Designing a minibinder against a bacterial PfkB family kinase

This site on a bacterial PfkB family kinase poses a mixed chemical problem. Its strand offers backbone groups that need hydrogen-bond partners, while the neighboring helices present a largely greasy surface. A 92-residue minibinder has to suit both at once.

Target sequence: MSRGIEQKDSFKKAMRQVYDLYPNCHTVASVLRNIYSVEDSQWSALLLRDGKFYESPVYQVHVYEGVAGGDAFGAGLMHGFLNDFEGQEQVNYAIAASVLKLTIGGDLNLVSEQEIRDVMKKDSASAMKR

Starting binder: MKEKEKEKKILKIVAKELKEIFPDLHDDYPFTIFRLSNNGYLLRFEKDSDEKPEDGNAILEYNEDKDEITVVLMFYNDDGNIIYSSFKIKLQ

Here is the predicted structure of the unmutated complex.
Amino acid sequence: MSRGIEQKDSFKKAMRQVYDLYPNCHTVASVLRNIYSVEDSQWSALLLRDGKFYESPVYQVHVYEGVAGGDAFGAGLMHGFLNDFEGQEQVNYAIAASVLKLTIGGDLNLVSEQEIRDVMKKDSASAMKR
Amino acid sequence: MKEKEKEKKILKIVAKELKEIFPDLHDDYPFTIFRLSNNGYLLRFEKDSDEKPEDGNAILEYNEDKDEITVVLMFYNDDGNIIYSSFKIKLQ
Repeated sequence: MSRGIEQKDSFKKAMRQVYDLYPNCHTVASVLRNIYSVEDSQWSALLLRDGKFYESPVYQVHVYEGVAGGDAFGAGLMHGFLNDFEGQEQVNYAIAASVLKLTIGGDLNLVSEQEIRDVMKKDSASAMKR
Repeated sequence: MKEKEKEKKILKIVAKELKEIFPDLHDDYPFTIFRLSNNGYLLRFEKDSDEKPEDGNAILEYNEDKDEITVVLMFYNDDGNIIYSSFKIKLQ
């Protein structure tokens, strides 16, 4: 059983160390998880970008298929860079993309930007659309 | 045909920059490339047999207008946490 969201300060410390160690690094992010079972977890993200921390909402996730949402999170970060998102929008978009991938089981390429933005508008995971 | 040559050039430059940023990713670090789009790539870093986490990933996007590559690198640290890092590489 993992309680990563409650270890937020430890994650920020590690992220700062990575950021400071690598002079060409512009961004560091982490996905934080509280794992209660294979199917039930909470997901949140931290983003350190241009020296400032941003925190996403916490989502309660019921995992439909066990394919890792980590690749979806990375793709969401890239989407934010390509579309010149501000840091808060970037981290919120990336975590929403990850959560959506875990709940529908589809390829991220099949999910529209609008569907991801709809997840971003909802309060933490209690409001996942059905 | 030209797509393959562009791909090889991008990967060579990215490998050089990753080596400078992360010296521990030196040499004998095999990886597989997946093409995601015309200018987008996924690199998967294969671990040596039994040691490191099975996956490290880099998502690459080449911007033709700026002639630069954006990299989002995913790796596991010593505590098993996932960390994402990003940087930009100018191709000149």

All structures and binding effects here are computed estimates that only experiments could confirm. Each round mutates the reference, meaning the best binder so far.

Round 1. Binder F22, in a loop, rests against target Y22, and N57, on strand 3, hydrogen-bonds to target D71. What do F22S and N57F do together?

Result: The prediction is essentially unchanged, and the reference stays. S22 has no steady contact, while F57 lies against target G70 and D71. The new packing may offset the lost interactions, or neither may matter much.

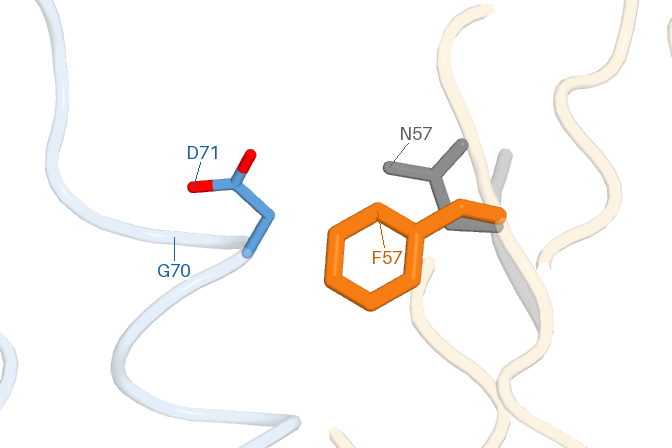
N57F beside target G70 and D71, with the old side chain gray, the new one orange and target residues blue. In every panel, a dashed line is a polar contact in that particular model; the text counts only contacts that most of the models share.

Round 2. Binder E17, in helix 1, has no steady target contact. How does E17S fare?

Result: It is predicted to destabilize the complex and is dropped. No reliable pose emerges. The contacts do not explain this, though serine may support the helix poorly.

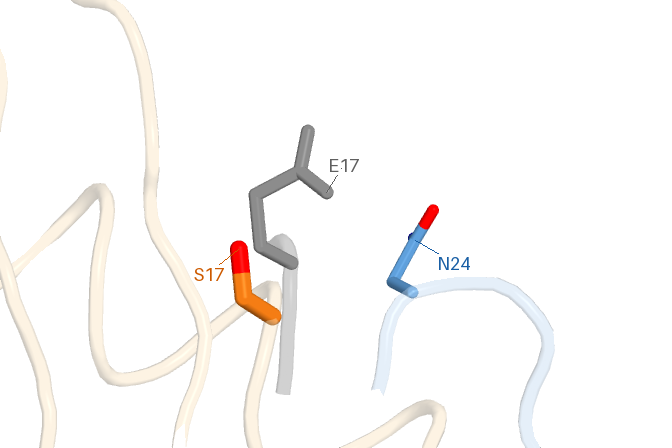
E17S with target N24.

Round 3. Binder T70, on strand 4, packs against the target's helical M78 and F81. What follows from T70K?

Result: The variant is expected to be a weaker binder and is set aside. Its placement is uncertain, plausibly because a long, charged lysine suits this nonpolar patch badly.

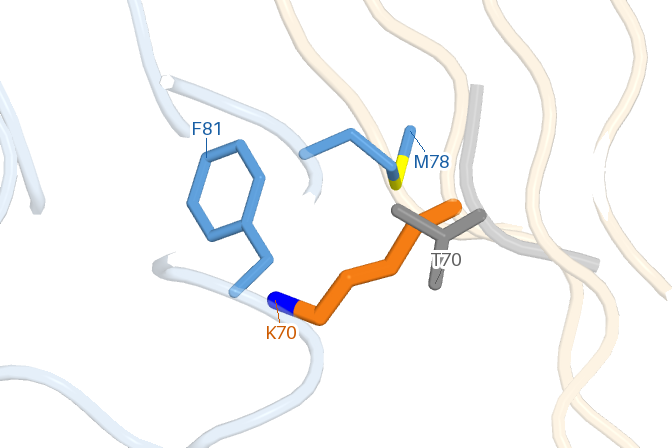
T70K with target M78 and F81.

Round 4. Binder Y84, on strand 5, pairs its backbone with target A29, packs against A29, V31, F73, G74 and L77, and hydrogen-bonds to the G70 backbone. What does Y84F change?

Result: It comes out level, so tyrosine stays. F84 keeps the backbone pairing and most packing, losing V31 and touching target G70 without the hydrogen bond. The hydroxyl appears dispensable.

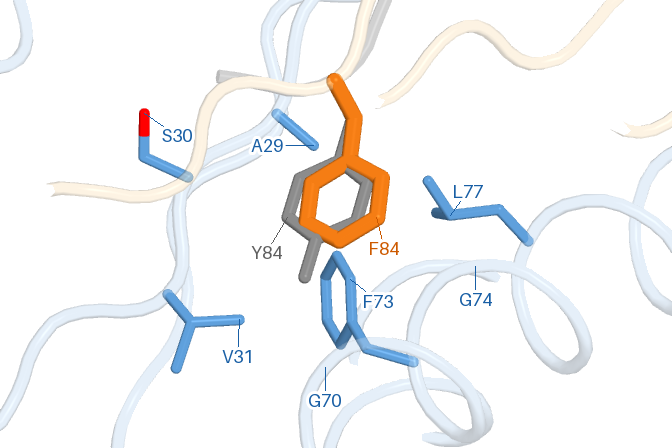
Y84F among target A29, V31, G70, F73, G74 and L77.

Round 5. What happens when the binder's helical E17, which lacks a steady partner, undergoes E17I?

Result: Predicted binding barely shifts, and the mutation is not kept. I17 also finds no steady partner. Since isoleucine is tolerated, losing the charge probably does not explain serine's result.

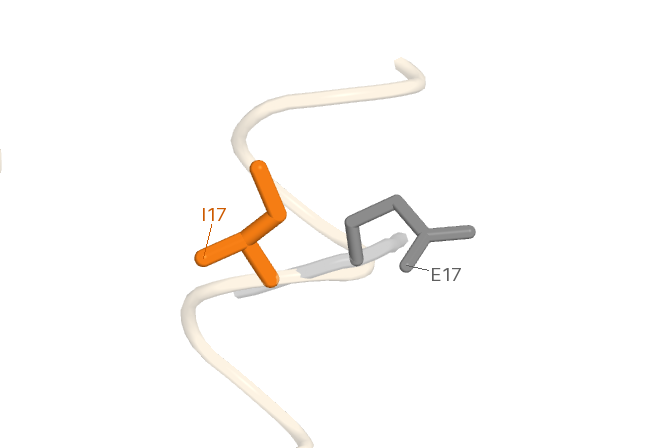
E17I, with the old binder laid onto the new pose and no target residue close enough to draw.

Round 6. Binder F22 touches target Y22. S86, on strand 5, pairs its backbone with target H26 and T27, also hydrogen-bonds to T27, and contacts F81. How do F22M and S86Q fare?

Result: The pair comes out behind in the prediction and is discarded. No dependable pose is found. Glutamine may be too long for serine's place, but neither mutation is tested alone.

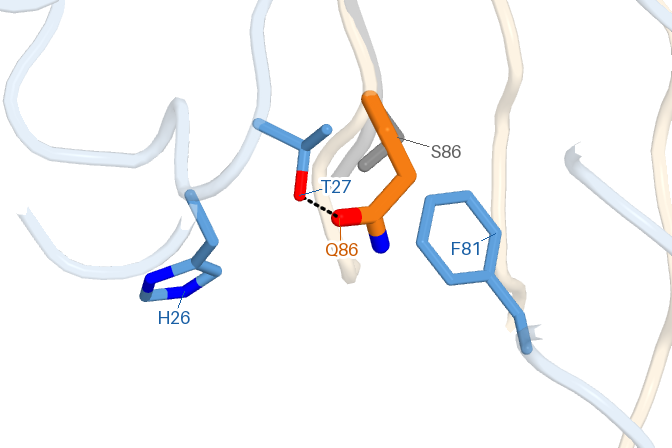
S86Q with target H26, T27 and F81.

Round 7. Binder V71, on strand 4, grazes target M78, while Y84 sits between the target's strand and helix. What do V71P and Y84A do?

Result: Together they are predicted to destabilize the complex, so neither is kept. The model cannot place this binder confidently. Proline removes a backbone hydrogen-bond donor and alanine removes the ring, and either could be responsible.

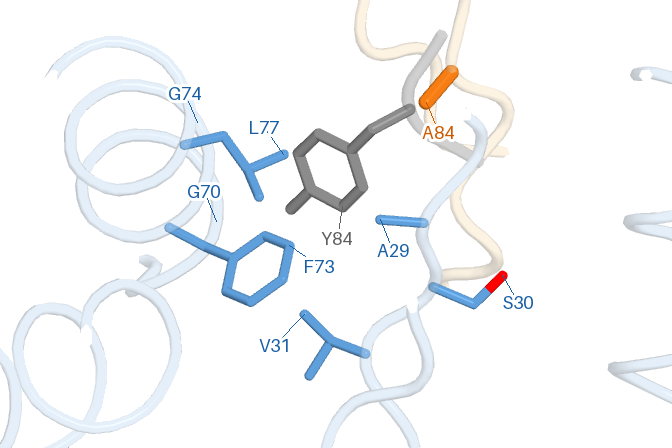
Y84A laid onto the earlier design's pose, near target A29, V31, F73 and L77.

Round 8. On strand 5, binder N81 touches target F11, and Y84 spans target A29, F73 and L77. What comes of N81D with Y84W?

Result: The prediction shows no clear difference, and the reference stands. D81 still touches F11. W84 keeps the backbone pairing and packs against target A29, S30, V31, G70, F73 and L77, while binder V72 reaches L77. A larger ring evidently fits.

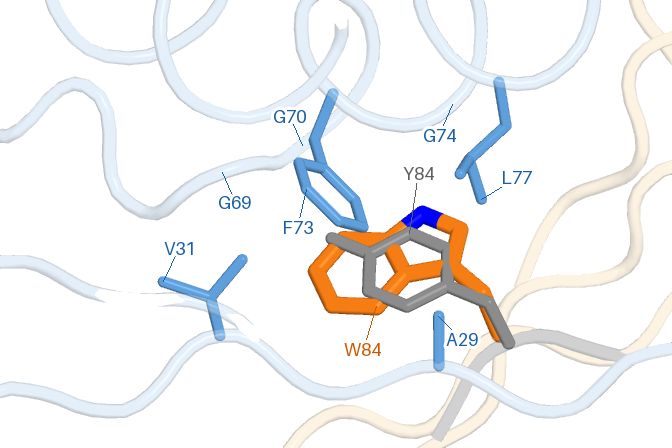
Y84W among target A29, V31, G70, F73 and L77.

Round 9. On strand 4, binder V72 packs against target M78 and F81, whereas F75 has no steady target contact. How do V72T and F75I fare?

Result: A weaker binder is expected, and both are dropped. No convincing pose forms. Threonine may bring an unwelcome hydroxyl to a greasy patch, or F75I may disturb the binder's fold.

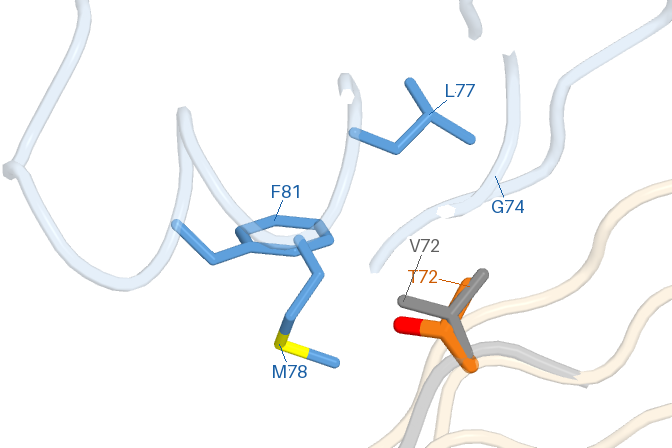
V72T with target G74, L77, M78 and F81.

Round 10. Binder S85, on strand 5, only brushes target V18, C25, T27 and V28. What does S85L do?

Result: It is predicted to stabilize the complex and joins the reference. L85 packs against target C25 and V28, and binder E17 gains a hydrogen bond to target N24. Leucine probably fills nonpolar space that serine leaves open.

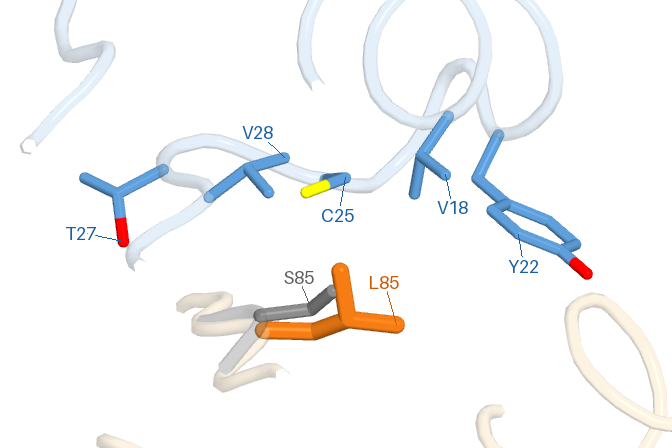
S85L with target V18, Y22, C25, T27 and V28.

Round 11. Binder Y84 lies against target A29, V31, F73, G74 and L77. What is the effect of Y84R?

Result: The variant falls far behind in the prediction and is dropped. It has no trustworthy pose. Arginine likely puts an uncompensated charge into a hydrophobic pocket that accepts aromatic rings.

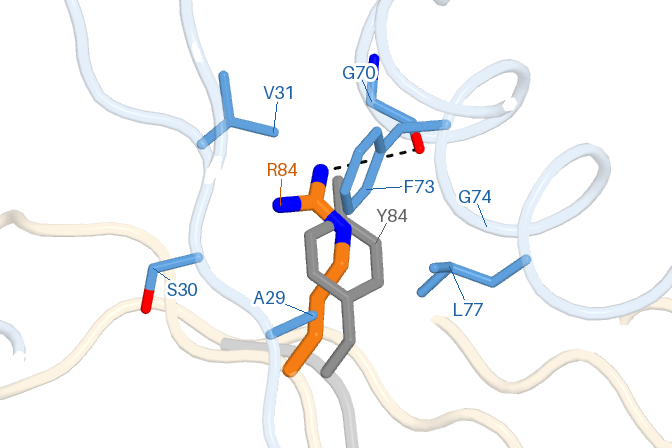
Y84R among target A29, V31, G70, F73 and L77.

Round 12. Binder I21, in helix 1, rests on target Y22. How does I21M fare?

Result: This is expected to be a stronger binder, and it becomes the reference. M21 touches target N24 instead. Binder L85 trades target V28 for Y22, binder N81 leaves target F11 to hydrogen-bond with R33, and binder M74 loses target G70. Flexible methionine may let the interface resettle, though no single contact explains the gain.

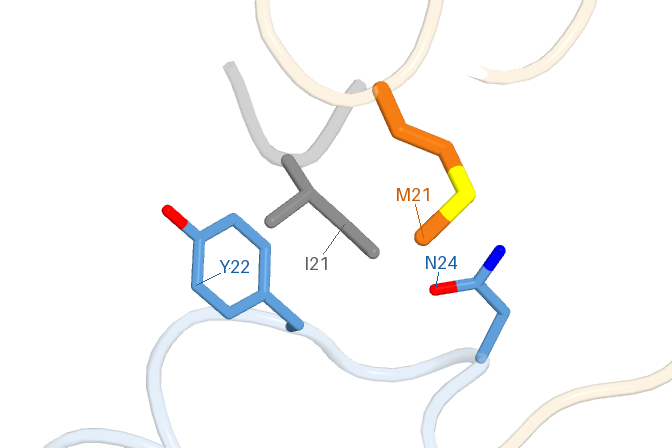
I21M with target Y22 and N24.

Round 13. On strand 5, binder I82 skims target A29, S30, V31 and G70, while Y84 packs against A29, G70, F73, G74 and L77. What do I82P and Y84W do?

Result: They come out ahead in the prediction, and both are carried forward. P82 has no steady contact. W84 retains the backbone pairing and adds target S30 and V31, giving up G74 and the G70 hydrogen bond. Binder M21 reaches target Y22, while binder N81 and L85 lose target R33 and V18, respectively. The broader ring may help, but it brought no gain alongside N81D, so the credit belongs to the pair.

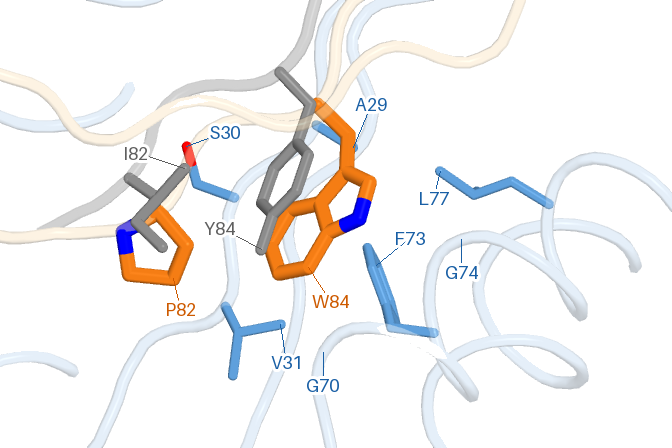
Y84W and I82P near target A29, S30, V31, G70, F73 and L77.

Round 14. Binder E7, in helix 1, has no steady target contact, and E61, on strand 3, lies against target M78 and L82. What about E7W with E61W?

Result: Predicted stability holds about steady, and neither is adopted. W7 finds no partner, and W61 touches the same residues as glutamate. Binder E54 now approaches target D71, and repulsion between these acids might cancel any packing benefit.

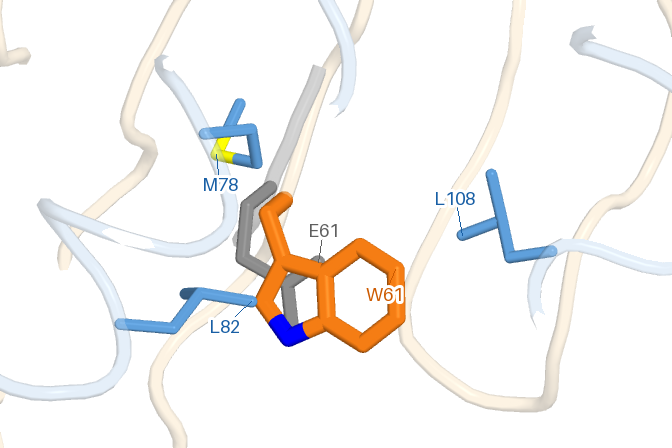
E61W with target M78, L82 and L108.

Round 15. Binder V72 contacts target L77, M78 and F81, and W84 occupies the pocket by target A29 and F73. How do V72F and W84I fare?

Result: They are predicted to destabilize the complex greatly and are discarded. No credible pose remains. Phenylalanine may crowd the target helix, isoleucine may underfill the pocket, or both.

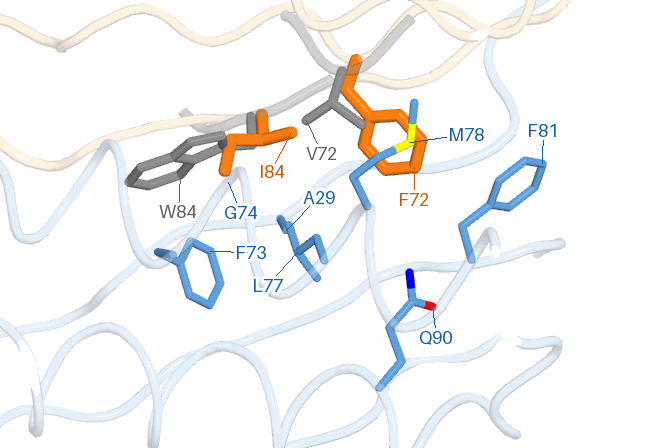
W84I and V72F with target A29, F73, L77, M78 and F81.

Round 16. Binder L36, in a loop, has no steady target contact, while I83, on strand 5, packs against target V28. What follows from L36I and I83T?

Result: The variant roughly ties in the prediction, leaving the reference unchanged. I36 remains without a partner, T83 only grazes target V28 and A29, and binder N81 regains target F11. Close packing at 83 seems optional.

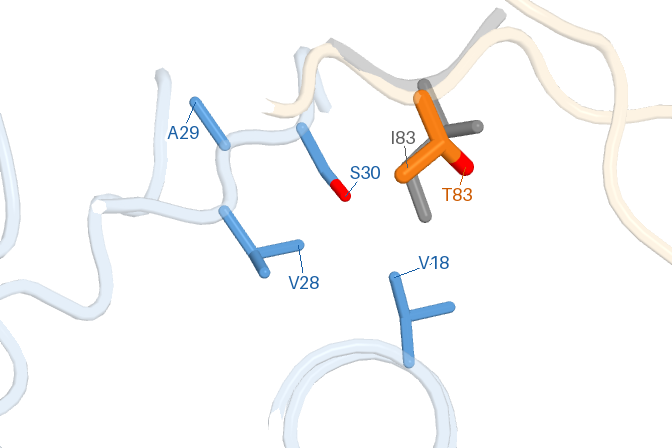
I83T with target V18, V28, A29 and S30.

Round 17. Binder H26, in a loop, has no steady target contact, and I83 rests on target V28. What do H26D and I83L do?

Result: A stronger binder is expected, and both enter the reference. D26 has no steady partner, L83 lightly touches target M15, V18, V28, A29 and S30, and binder N81 returns to target F11. That return also occurs in round 16 without benefit, so the contacts leave this gain unexplained.

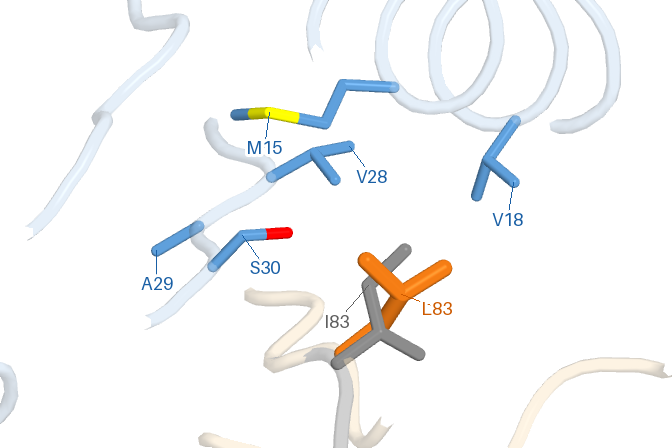
I83L with target M15, V18, V28, A29 and S30.

Round 18. Binder S86 pairs with the backbone of target H26 and T27, makes further hydrogen bonds to T27, and touches F81. How does S86V fare?

Result: It comes out behind in the prediction, so serine stays. V86 packs against target T27 and F81, but only the backbone pairing with T27 survives among its hydrogen bonds. Binder L85 gains target V18, while binder V72 loses target F81. Serine's small size and hydroxyl probably both matter, consistent with the S86Q variant.

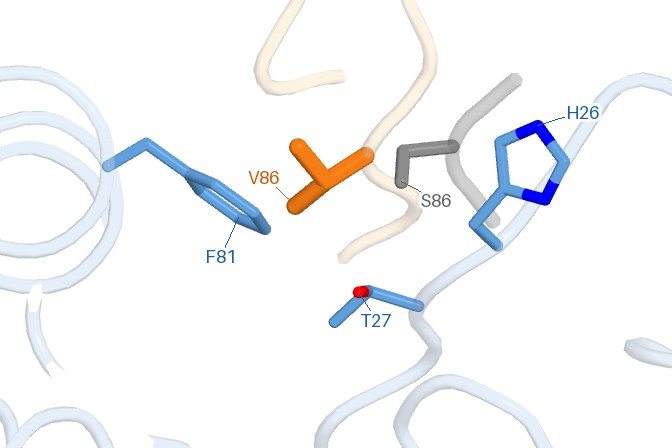
S86V with target H26, T27 and F81.

The best design carries I21M, H26D, I82P, I83L, Y84W and S85L. It comes out far ahead of the start in the prediction, with a confidently modelled interface.

Final binder: MKEKEKEKKILKIVAKELKEMFPDLDDDYPFTIFRLSNNGYLLRFEKDSDEKPEDGNAILEYNEDKDEITVVLMFYNDDGNPLWLSFKIKLQ

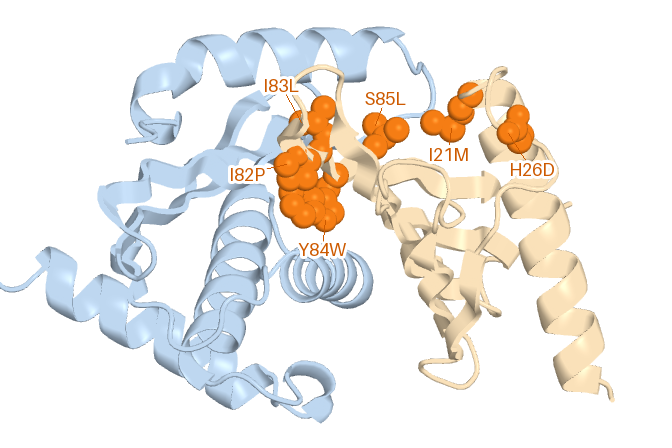
The whole final complex, with the target pale blue, the binder pale orange and side chains that differ from the start as orange spheres.

The predictions favor a binder strand that pairs with target H26, T27 and A29. Along it, they favor an aromatic ring at binder 84 against target F73 and L77, leucine at 85 near target Y22 and C25, and a small hydrogen-bonding serine at 86. Compact, uncharged binder residues I59, T70 and V72 cover the target helix around M78, while binder M21 and F22 meet target Y22. The predictions disfavor arginine at 84, lysine at 70, valine at 86 and serine at 17. Nonaromatic residues at 84, changes to V72, glutamine at 86 and proline at 71 also warrant caution, although much of that evidence comes from paired mutations.